# Design review: an antibody Fv against a DUF427 domain-containing protein

## The starting design and how it sits

The starting design is an antibody Fv that rests mainly on the loops of its target, a DUF427 domain-containing protein.

Starting design: VH: QITLKESGPTLVKPTQTLTLTCTVSGFSVTDSNINWIRQPPGKALEWLGVIYLNDEKLYNAAFMSRLTITKDNSKNQVVLTMNNMDPVDTATYYCARQDGHGPLRYFDYWGQGTLVTVSS VL: DIQMTQSPSSLSASVGDRVTITCKASQDISEVPAWYQQKPGKAPKLLIYDTSKRHTGVPDRFSGSGYGTDFTFTISSLQPEDIATYFCQQGQTAPFTFGQGTKLEIK

Target: MAKAVWKGATLAESDRYEVVEGNVYFPPEALNQAYFQPSDTHTVCGWKGTASYYPIVVNGEVNRDAAWYYPDPKPAAANIKGYVAFWRGVQVTR

Predicted structure:
């Protein structure tokens, strides 16, 4: 069971997840959608593809771009298509 | 203990090919992204390229025409090959591990570096 | 390519002083660059990553901050062993680029 928590809020919880480069990637259906907002931020990984981001909002507090995902990954990262990983102080346990 | 060590020739003539070997210990090249970075005397560091855990490569466009990075999993080594060396390529060459945690790229462990001088 | 410009290029300070080094990116980067320490004849050591996180074994007198294009590295109380060159690095977009460095000396 993997779990992502920030400011006491459970952002994602799932018994299905992938681990890539030490990062836990949660399936999109495991997200508590109320905490996620859209972002225009994009970055490029040489082997995974273009990452998109979500800001996280908990009780009016914003953690900018604290989650990332690959909506259209390169073939070597196909197993994490649409899966979401967390950084910037989000606590992830598994 | 995590370590990286560069080895190879310290003197190369112009037009010759440089080959440097990075030998790593305390982790596997099959689980890591290994980068080559150089520092010309008195100048800023220059990123040359990376070989990823899955053997894919990304090169700095400024060097891409003469740069090859390969690895030998059985020896836990990464090899830099740079063709057509010129005196401006005189630098200390480092291999470094790229931490994969998070979406950004930084280098958590570096080799000691090896100075390569390119002169007649 | 994203250019990283540091200031000052050199700095002289006393033991116990607060030291501040800045780094400017030529375009917006969404996260704080990494900061490295390099002593003469030695390889760089990672000090700060992911905004303000200290790498393993780095004393808490070292910190980083900033967002967008303007970033700051701080030593809260300078120690004799902190004599080194310090530089920033952006890891968002290849080619990954480094500041030219700031030499720090003790008065």
């Amino acid at each position: 069971m993997a779990k992502a928590v920030w400011k006491g809020a459970t952002l994602a919880e799932s018994d299905r997840y992938e681990v890539v480069e030490g990062n836990v990637y949660f399936p999109p259906e495991a997200l508590n959608q109320a905490y996620f907002q859209p972002s225009d931020t994009h970055t490029v990984c040489g082997w995974k593809g273009t990452a998109s981001y979500y800001p996280i909002v908990v009780n009016g507090e914003v953690n900018r771009d604290a989650a990332w995902y690959y909506p259209d990954p390169k073939p070597a990262a196909a197993n994490i298509k649409g899966y979401v990983a967390f950084w910037r102080g989000v606590q992830v346990t598994r | 203990q995590i370590t990286l060590k560069e080895s190879g020739p310290t003197l190369v003539k112009p037009t010759q090919t440089l080959t440097l070997t990075c030998t790593v210990s305390g982790f596997s090249v099959t689980d890591s992204n290994i980068n080559w970075i150089r520092q010309p005397p008195g100048k800023a560091l220059e990123w040359l390229g990376v070989i990823y855990l899955n053997d894919e490569k990304l090169y700095n466009a400024a060097f891409m025409s003469r740069l090859t990075i390969t690895k030998d999993n059985s020896k836990n080594q990464v090899v830099l090959t740079m063709n057509n060396m010129d005196p401006v390529d005189t630098a200390t060459y480092y291999c470094a591990r790229q931490d994969g945690h998070g979406p950004l790229r930084y280098f958590d462990y570096w080799g000691q570096g090896t100075l390569v001088t390119v002169s007649s | 390519d994203i250019q990283m410009t540091q200031s000052p290029s050199s700095l002289s300070a006393s033991v116990g002083d607060r030291v501040t080094i800045t780094c400017k990116a030529s375009q917006d980067i969404s996260e704080v660059p990494a900061w490295y320490q390099q002593k003469p004849g030695k390889a760089p050591k990672l000090l700060i990553y992911d905004t303000s996180k200290r790498h393993t074994g780095v004393p808490d007198r070292f910190s980083g901050s900033g967002y967008g294009t303007d970033f700051t590295f701080t030593i809260s109380s300078l120690q004799p062993e902190d004599i080194a060159t310090y530089f920033c690095q952006q890891g968002q977009t290849a080619p990954f680029t480094f500041g030219q460095g700031t030499k720090l000396e003790i008065k």

All structures and outcomes here are in silico predictions from a modelled interface, not measurements. Numbering is sequential along each chain, and binder residues are marked VH or VL.

In CDR-H3, VH P103 lies against target Y53, W68 and W87, while the backbones of VH G100 and G102 hydrogen-bond to target N23. In CDR-H2, VH Y52, L53, N54 and E56 gather around target W47. VH N33 hydrogen-bonds to target E21, and VL E31 forms a salt bridge with target R88. Each candidate is built from, and compared with, the incumbent, the best design so far.

## CDR-H2 and the flanking loops

The effect of VH Y52A with VL S30E is reduced predicted engagement relative to the starting design, which stays. The VH Y52 ring covers target G46 and W47, whereas VL S30 only grazes target T41 and R88. The candidate has no reliable pose, so loss of the ring is a plausible but unconfirmed cause.

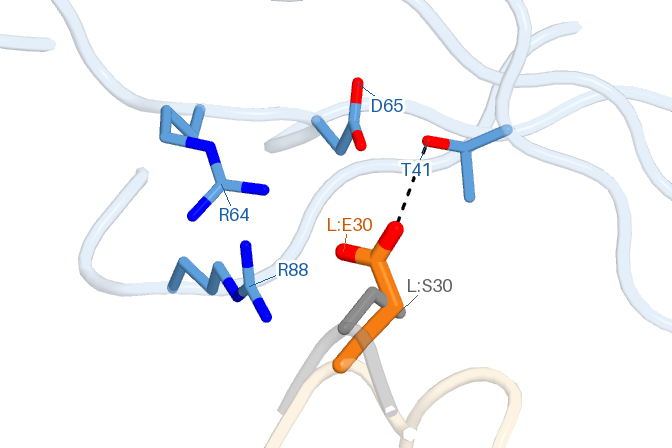
VL S30E near target T41, R64, D65 and R88, with the old side chain gray, the new one orange and target residues blue. These views use one predicted model apiece and draw its polar contacts as dashes; the discussion ignores those that don't recur across predictions.

As a result of VH L53F and G100I, predicted affinity is gained, and this candidate becomes the incumbent. VH F53 keeps leucine's contact with target W47 and also reaches target E21. VH I100 meets the same glutamate while retaining the backbone hydrogen bond to target N23. Both larger side chains probably bury more surface, though their shares cannot be separated.

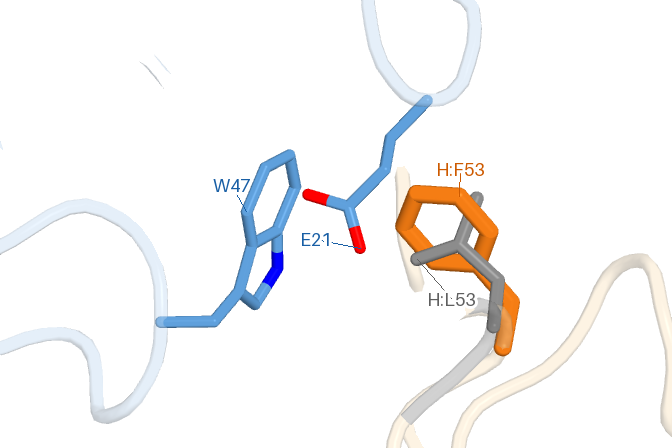
VH L53F beside target E21 and W47.

In the VH N54H and H101V variant, predicted recognition is about the same, and the incumbent stays. Histidine takes over the contact with target W47, while valine gives up target G22. Elsewhere, VH R105 gains a salt bridge to target E21 but nears the positive target K48, and VH Y52 and E56 each lose an interaction. These changes may offset one another.

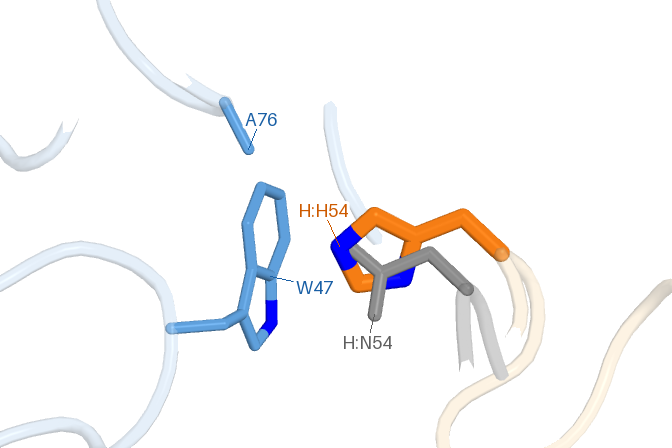
VH N54H beside target W47 and A76.

VH L58N with H101I leaves predicted engagement comparable, and neither is kept. VH N58 sits closer against target G46 than leucine does, and VH I101 preserves the contact with target G22, which apparently needs no imidazole. The incumbent's salt bridge from VL D50 to target R88 is lost.

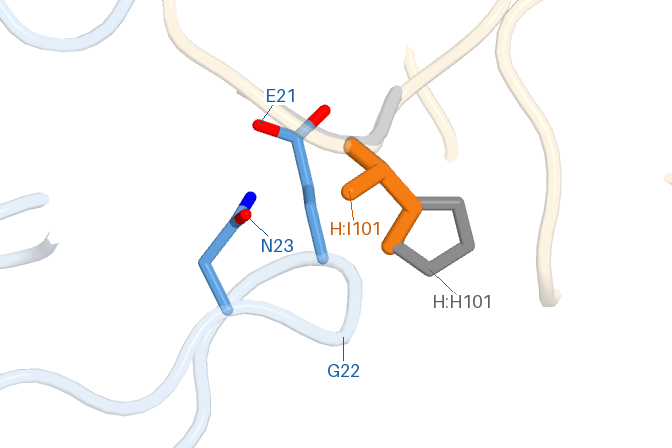
VH H101I beside target E21, G22 and N23.

## Around the target's aromatic residues

As a result of VH L58R and P103L, predicted affinity falls sharply, and both are discarded. VH L58 only skims target G46, but VH P103 nestles against target Y53, W68 and W87. No dependable pose emerges. Proline both restrains a loop and stacks well on aromatic rings, making its loss the likelier cause.

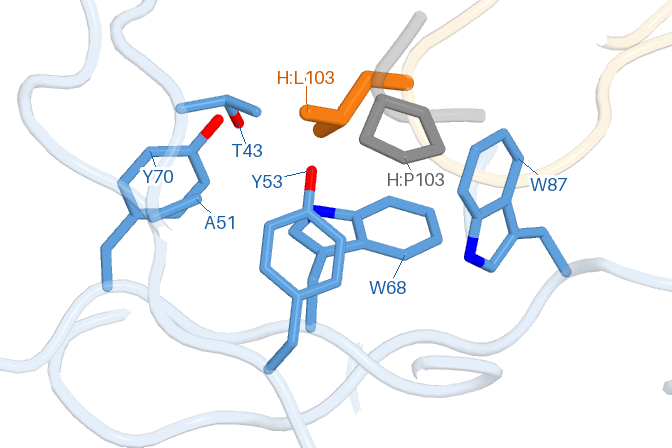
VH P103L among target Y53, W68, Y70 and W87.

In the VH G102L and VL D50Y variant, predicted recognition is far poorer, so the incumbent stands. There, the VH G102 backbone bonds to target N23, and VL D50 touches target W87 and pairs with target R88. The candidate cannot be placed with confidence. Crowding at the glycine or loss of the acidic partner could each be responsible.

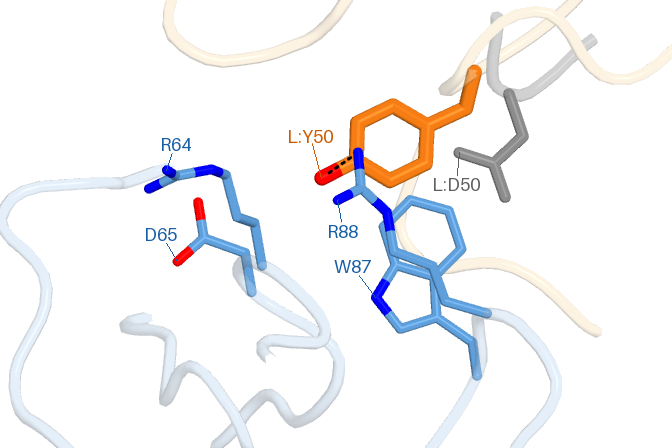
VL D50Y near target R64, D65, W87 and R88.

The effect of VH Y52K with N54R is greatly reduced predicted engagement, and the pair is dropped. Both original residues lie against target W47, and the tyrosine also hydrogen-bonds to the target G46 backbone. The new arrangement is unresolved, but long, flexible cations probably replace that fit poorly, especially on a loop carrying target K48.

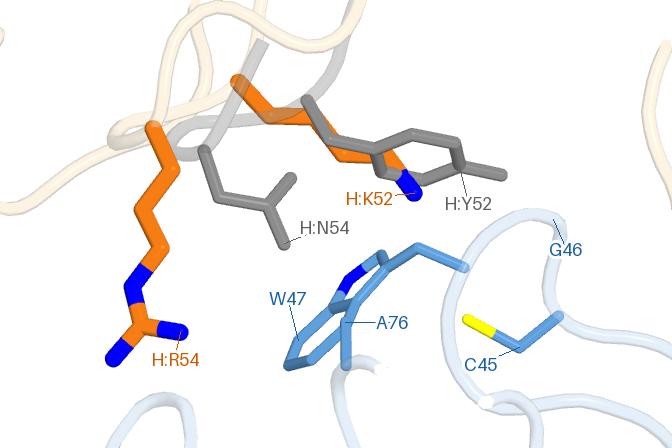
VH Y52K and N54R around target C45, G46, W47 and A76.

As a result of VH G102Y and P103L, much predicted affinity is lost, and the incumbent remains. The substitutions replace the glycine bonded to target N23 and the proline on the aromatic cluster, leaving no credible pose. Together with the earlier changes at these positions, this suggests that the glycine–proline pair sets a loop shape that bulkier residues cannot reproduce.

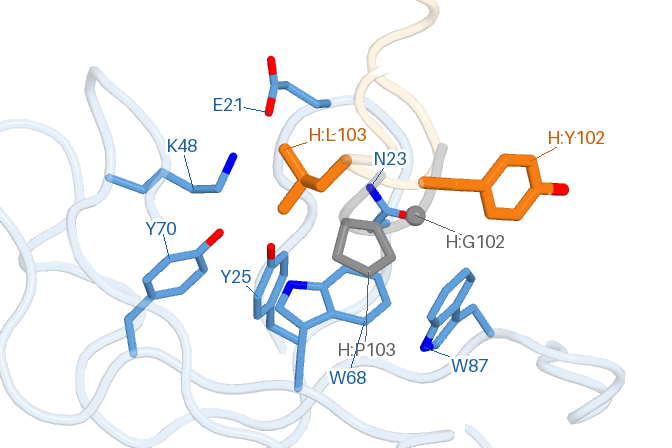
VH P103L and G102Y, laid onto the incumbent's pose, near target N23, Y25, W68 and W87.

In the VH E56M and L104F variant, predicted recognition is intact but no better, so neither carries forward. Methionine rests on target W47 as glutamate does. VH F104 keeps target W87 and extends to target T43 and Y53, while VH R105 moves near target K48. There seems to be room for the ring, though the wider contact brings no net benefit.

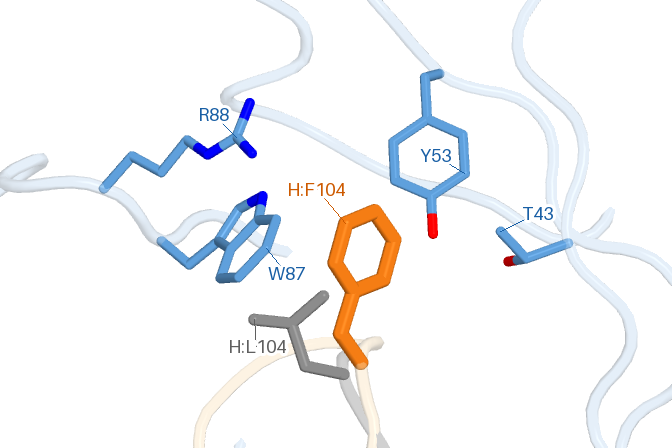
VH L104F beside target T43, Y53, W87 and R88.

## The target's E21 and T41–K48 loops

Together, VH F53I, N54L and R105V with VL V32Y greatly reduce predicted engagement, and all are set aside. VH I53 and L54 still touch target W47, but isoleucine does not reach target E21. VH V105 loses arginine's hydrogen bond to the target V44 backbone, and VL Y32 adds only glancing contact with target R64 and R88. The losses may add up, but no single cause is isolated.

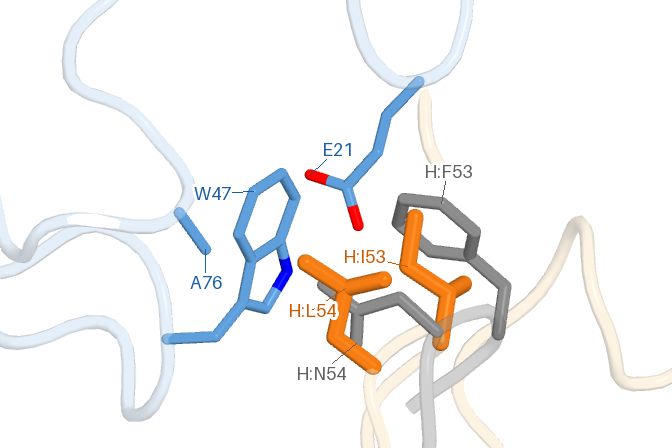
VH F53I and N54L near target E21, W47 and A76.

As a result of VH N33S and H101V, predicted affinity drops, and the incumbent holds. The shorter serine loses the hydrogen bond to target E21, and valine again leaves target G22. Because VH H101V was tolerated alongside VH N54H, the missing hydrogen bond is the more likely explanation.

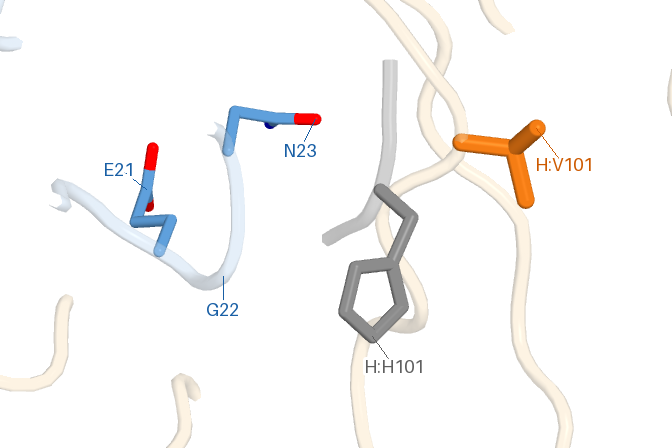
VH H101V beside target E21, G22 and N23.

In the VH N54H and VL Q92A variant, predicted recognition is better, giving a new incumbent. VH H54 stays on target W47. VL A92 gives up target T43 but keeps its backbone hydrogen bond with target V44, against which VL T93 now settles. Meanwhile, VH Y52 loses its bond to target G46, and VH E56 eases off target W47. Since VH N54H brought no gain with its earlier partner, a better fit of the trimmed CDR-L3 is a reasonable inference.

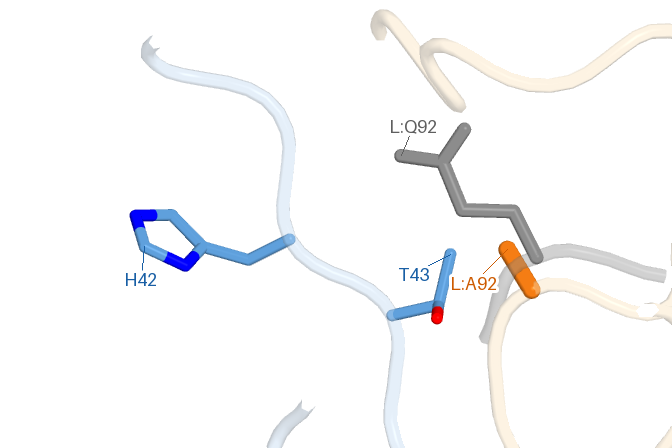
VL Q92A beside target H42 and T43.

The effect of VH H101I with VL F96W on predicted engagement is about neutral, and neither is adopted. Isoleucine trades histidine's faint contact with target E21 and N23 for packing against target G22. VL position 96 makes no lasting contact with either ring, so the extra bulk appears unused.

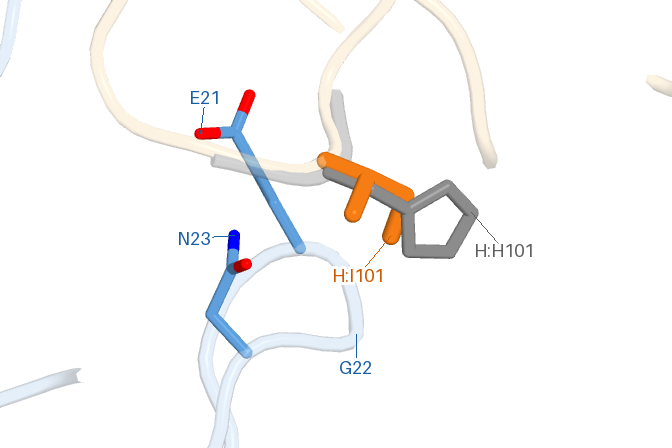
VH H101I near target E21, G22 and N23.

As a result of VH N33G, F53Y, L58A and P103D, predicted affinity falls steeply, and the candidate is rejected. The pose shifts, and the first three positions lose touch with target E21, W47 and G46. VH D103 abandons the aromatic cluster for a salt bridge with target K48 and a hydrogen bond to target Y70, close to the like-charged target E21. These polar contacts seem a poor exchange for the original packing.

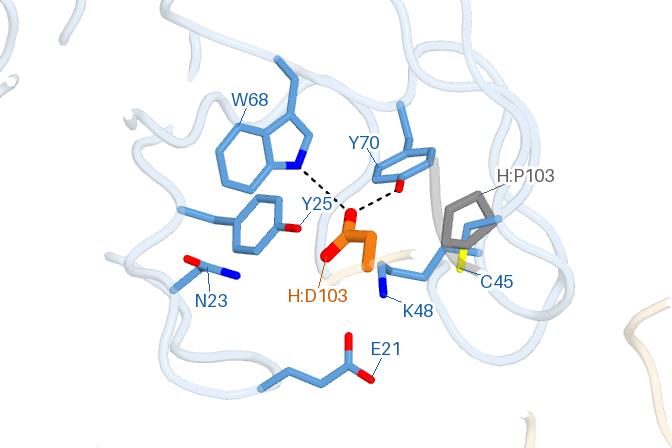
VH P103D near target E21, K48, W68 and Y70, with the old binder laid onto the new pose.

## The rim and centre of the interface

In the variant combining VH E56I, L58N and Y106F with VL H55N, predicted recognition is better, and all four carry forward. VH I56 lies against target W47, which glutamate only brushes, and a branched hydrocarbon plausibly suits that indole. VH position 58 remains marginal at target G46, and the other two sites make no stable contact before or after. Indirect contributions from them cannot be excluded.

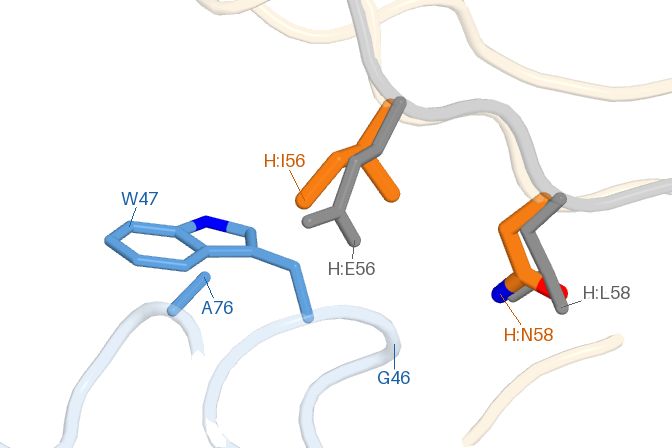
VH E56I and L58N near target G46, W47 and A76.

The effect of VH D108G with VL S30R is improved predicted engagement, making this the incumbent. VL R30 exchanges serine's hydrogen bond and packing at target T41 for a salt bridge with target D65. VH position 108 stays off the target, yet contacts rearrange elsewhere. VH N58 meets target G46, VH H101 meets target W87, and VL T93 takes over from VL A92 in bonding to target V44. VH I100 loses its bond to target N23, and VL D50 leaves target W87. The gain could reflect the new charge pair, this resettling, or both.

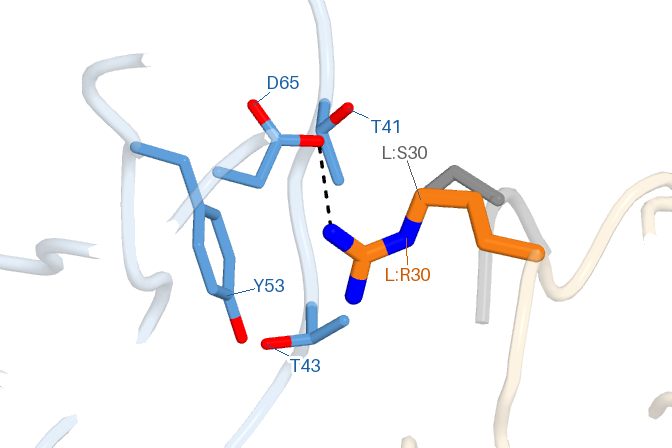
VL S30R near target T41, T43, Y53 and D65.

As a result of VH R105A and VL G91V, predicted affinity is neither gained nor lost, and the incumbent stays. Alanine removes both the attraction to target E21 and the repulsion from target K48, which may roughly cancel. VL position 91 remains out of contact. VH Y52 and G102 regain hydrogen bonds, while VL R30 loses its salt bridge and VL T93 its hydrogen bond.

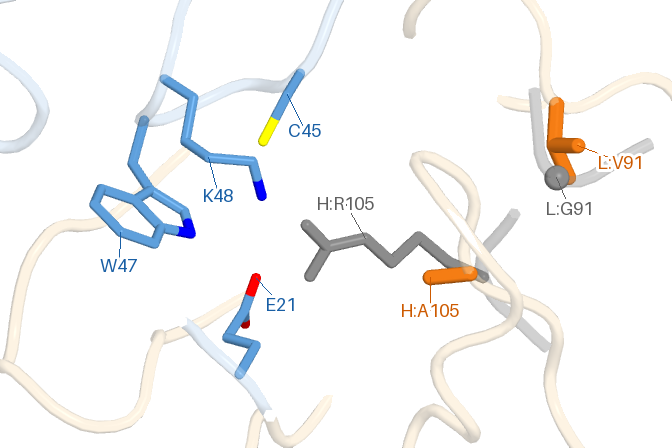
VH R105A and VL G91V with target E21, C45, W47 and K48.

In the VH Y52L, I56F, I100H and P103W variant, predicted recognition is far poorer, and nothing is retained. The substitutions alter residues facing target G46, W47, E21 and the aromatic cluster all at once. Tryptophan may be too large for proline's place, but without a trustworthy pose the cause stays open.

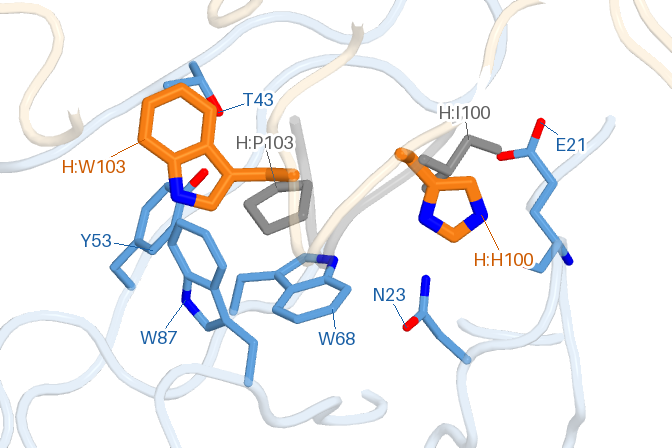
VH P103W and I100H, laid onto the incumbent's pose, near target E21, N23, Y53, W68 and W87.

## The whole interface

The best design carries VH L53F, N54H, E56I, L58N, G100I, Y106F and D108G, with VL S30R, H55N and Q92A. Its predicted binding is far better than the starting design's, and its interface is modelled with confidence.

Final design: VH: QITLKESGPTLVKPTQTLTLTCTVSGFSVTDSNINWIRQPPGKALEWLGVIYFHDIKNYNAAFMSRLTITKDNSKNQVVLTMNNMDPVDTATYYCARQDIHGPLRFFGYWGQGTLVTVSS VL: DIQMTQSPSSLSASVGDRVTITCKASQDIREVPAWYQQKPGKAPKLLIYDTSKRNTGVPDRFSGSGYGTDFTFTISSLQPEDIATYFCQQGATAPFTFGQGTKLEIK

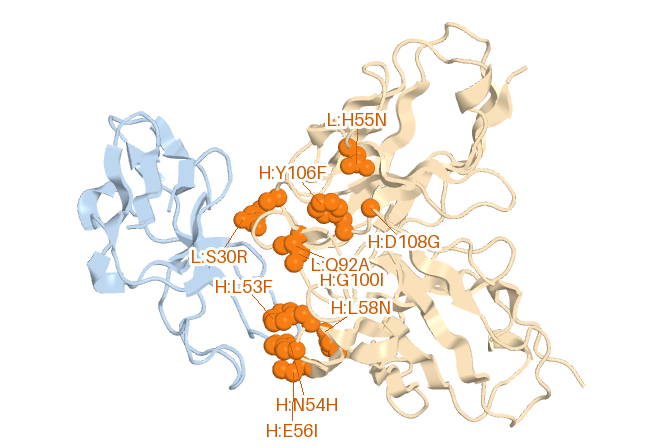
The final complex, with the target pale blue, the binder pale orange and side chains that differ from the start as orange spheres.

The predictions favor a binder that keeps VH G102 and P103, seating the proline on target Y53, W68 and W87. They also favor surrounding target W47 with rings and hydrophobic surface from VH Y52, F53, H54 and I56. Target E21 is best served by a hydrogen bond from VH N33 and packing from VH F53 and I100. On VL, the favored pattern is complementary charge, with VL E31 and D50 facing target R88 and VL R30 facing target D65, plus a small residue at VL 92.

VH 101, 104 and 105 appear more tolerant, although no candidate changing them comes out ahead. The predictions argue against replacing VH Y52 or P103, enlarging VH G102, or shortening VH N33. Every candidate doing so fares worse, though each also carries other substitutions.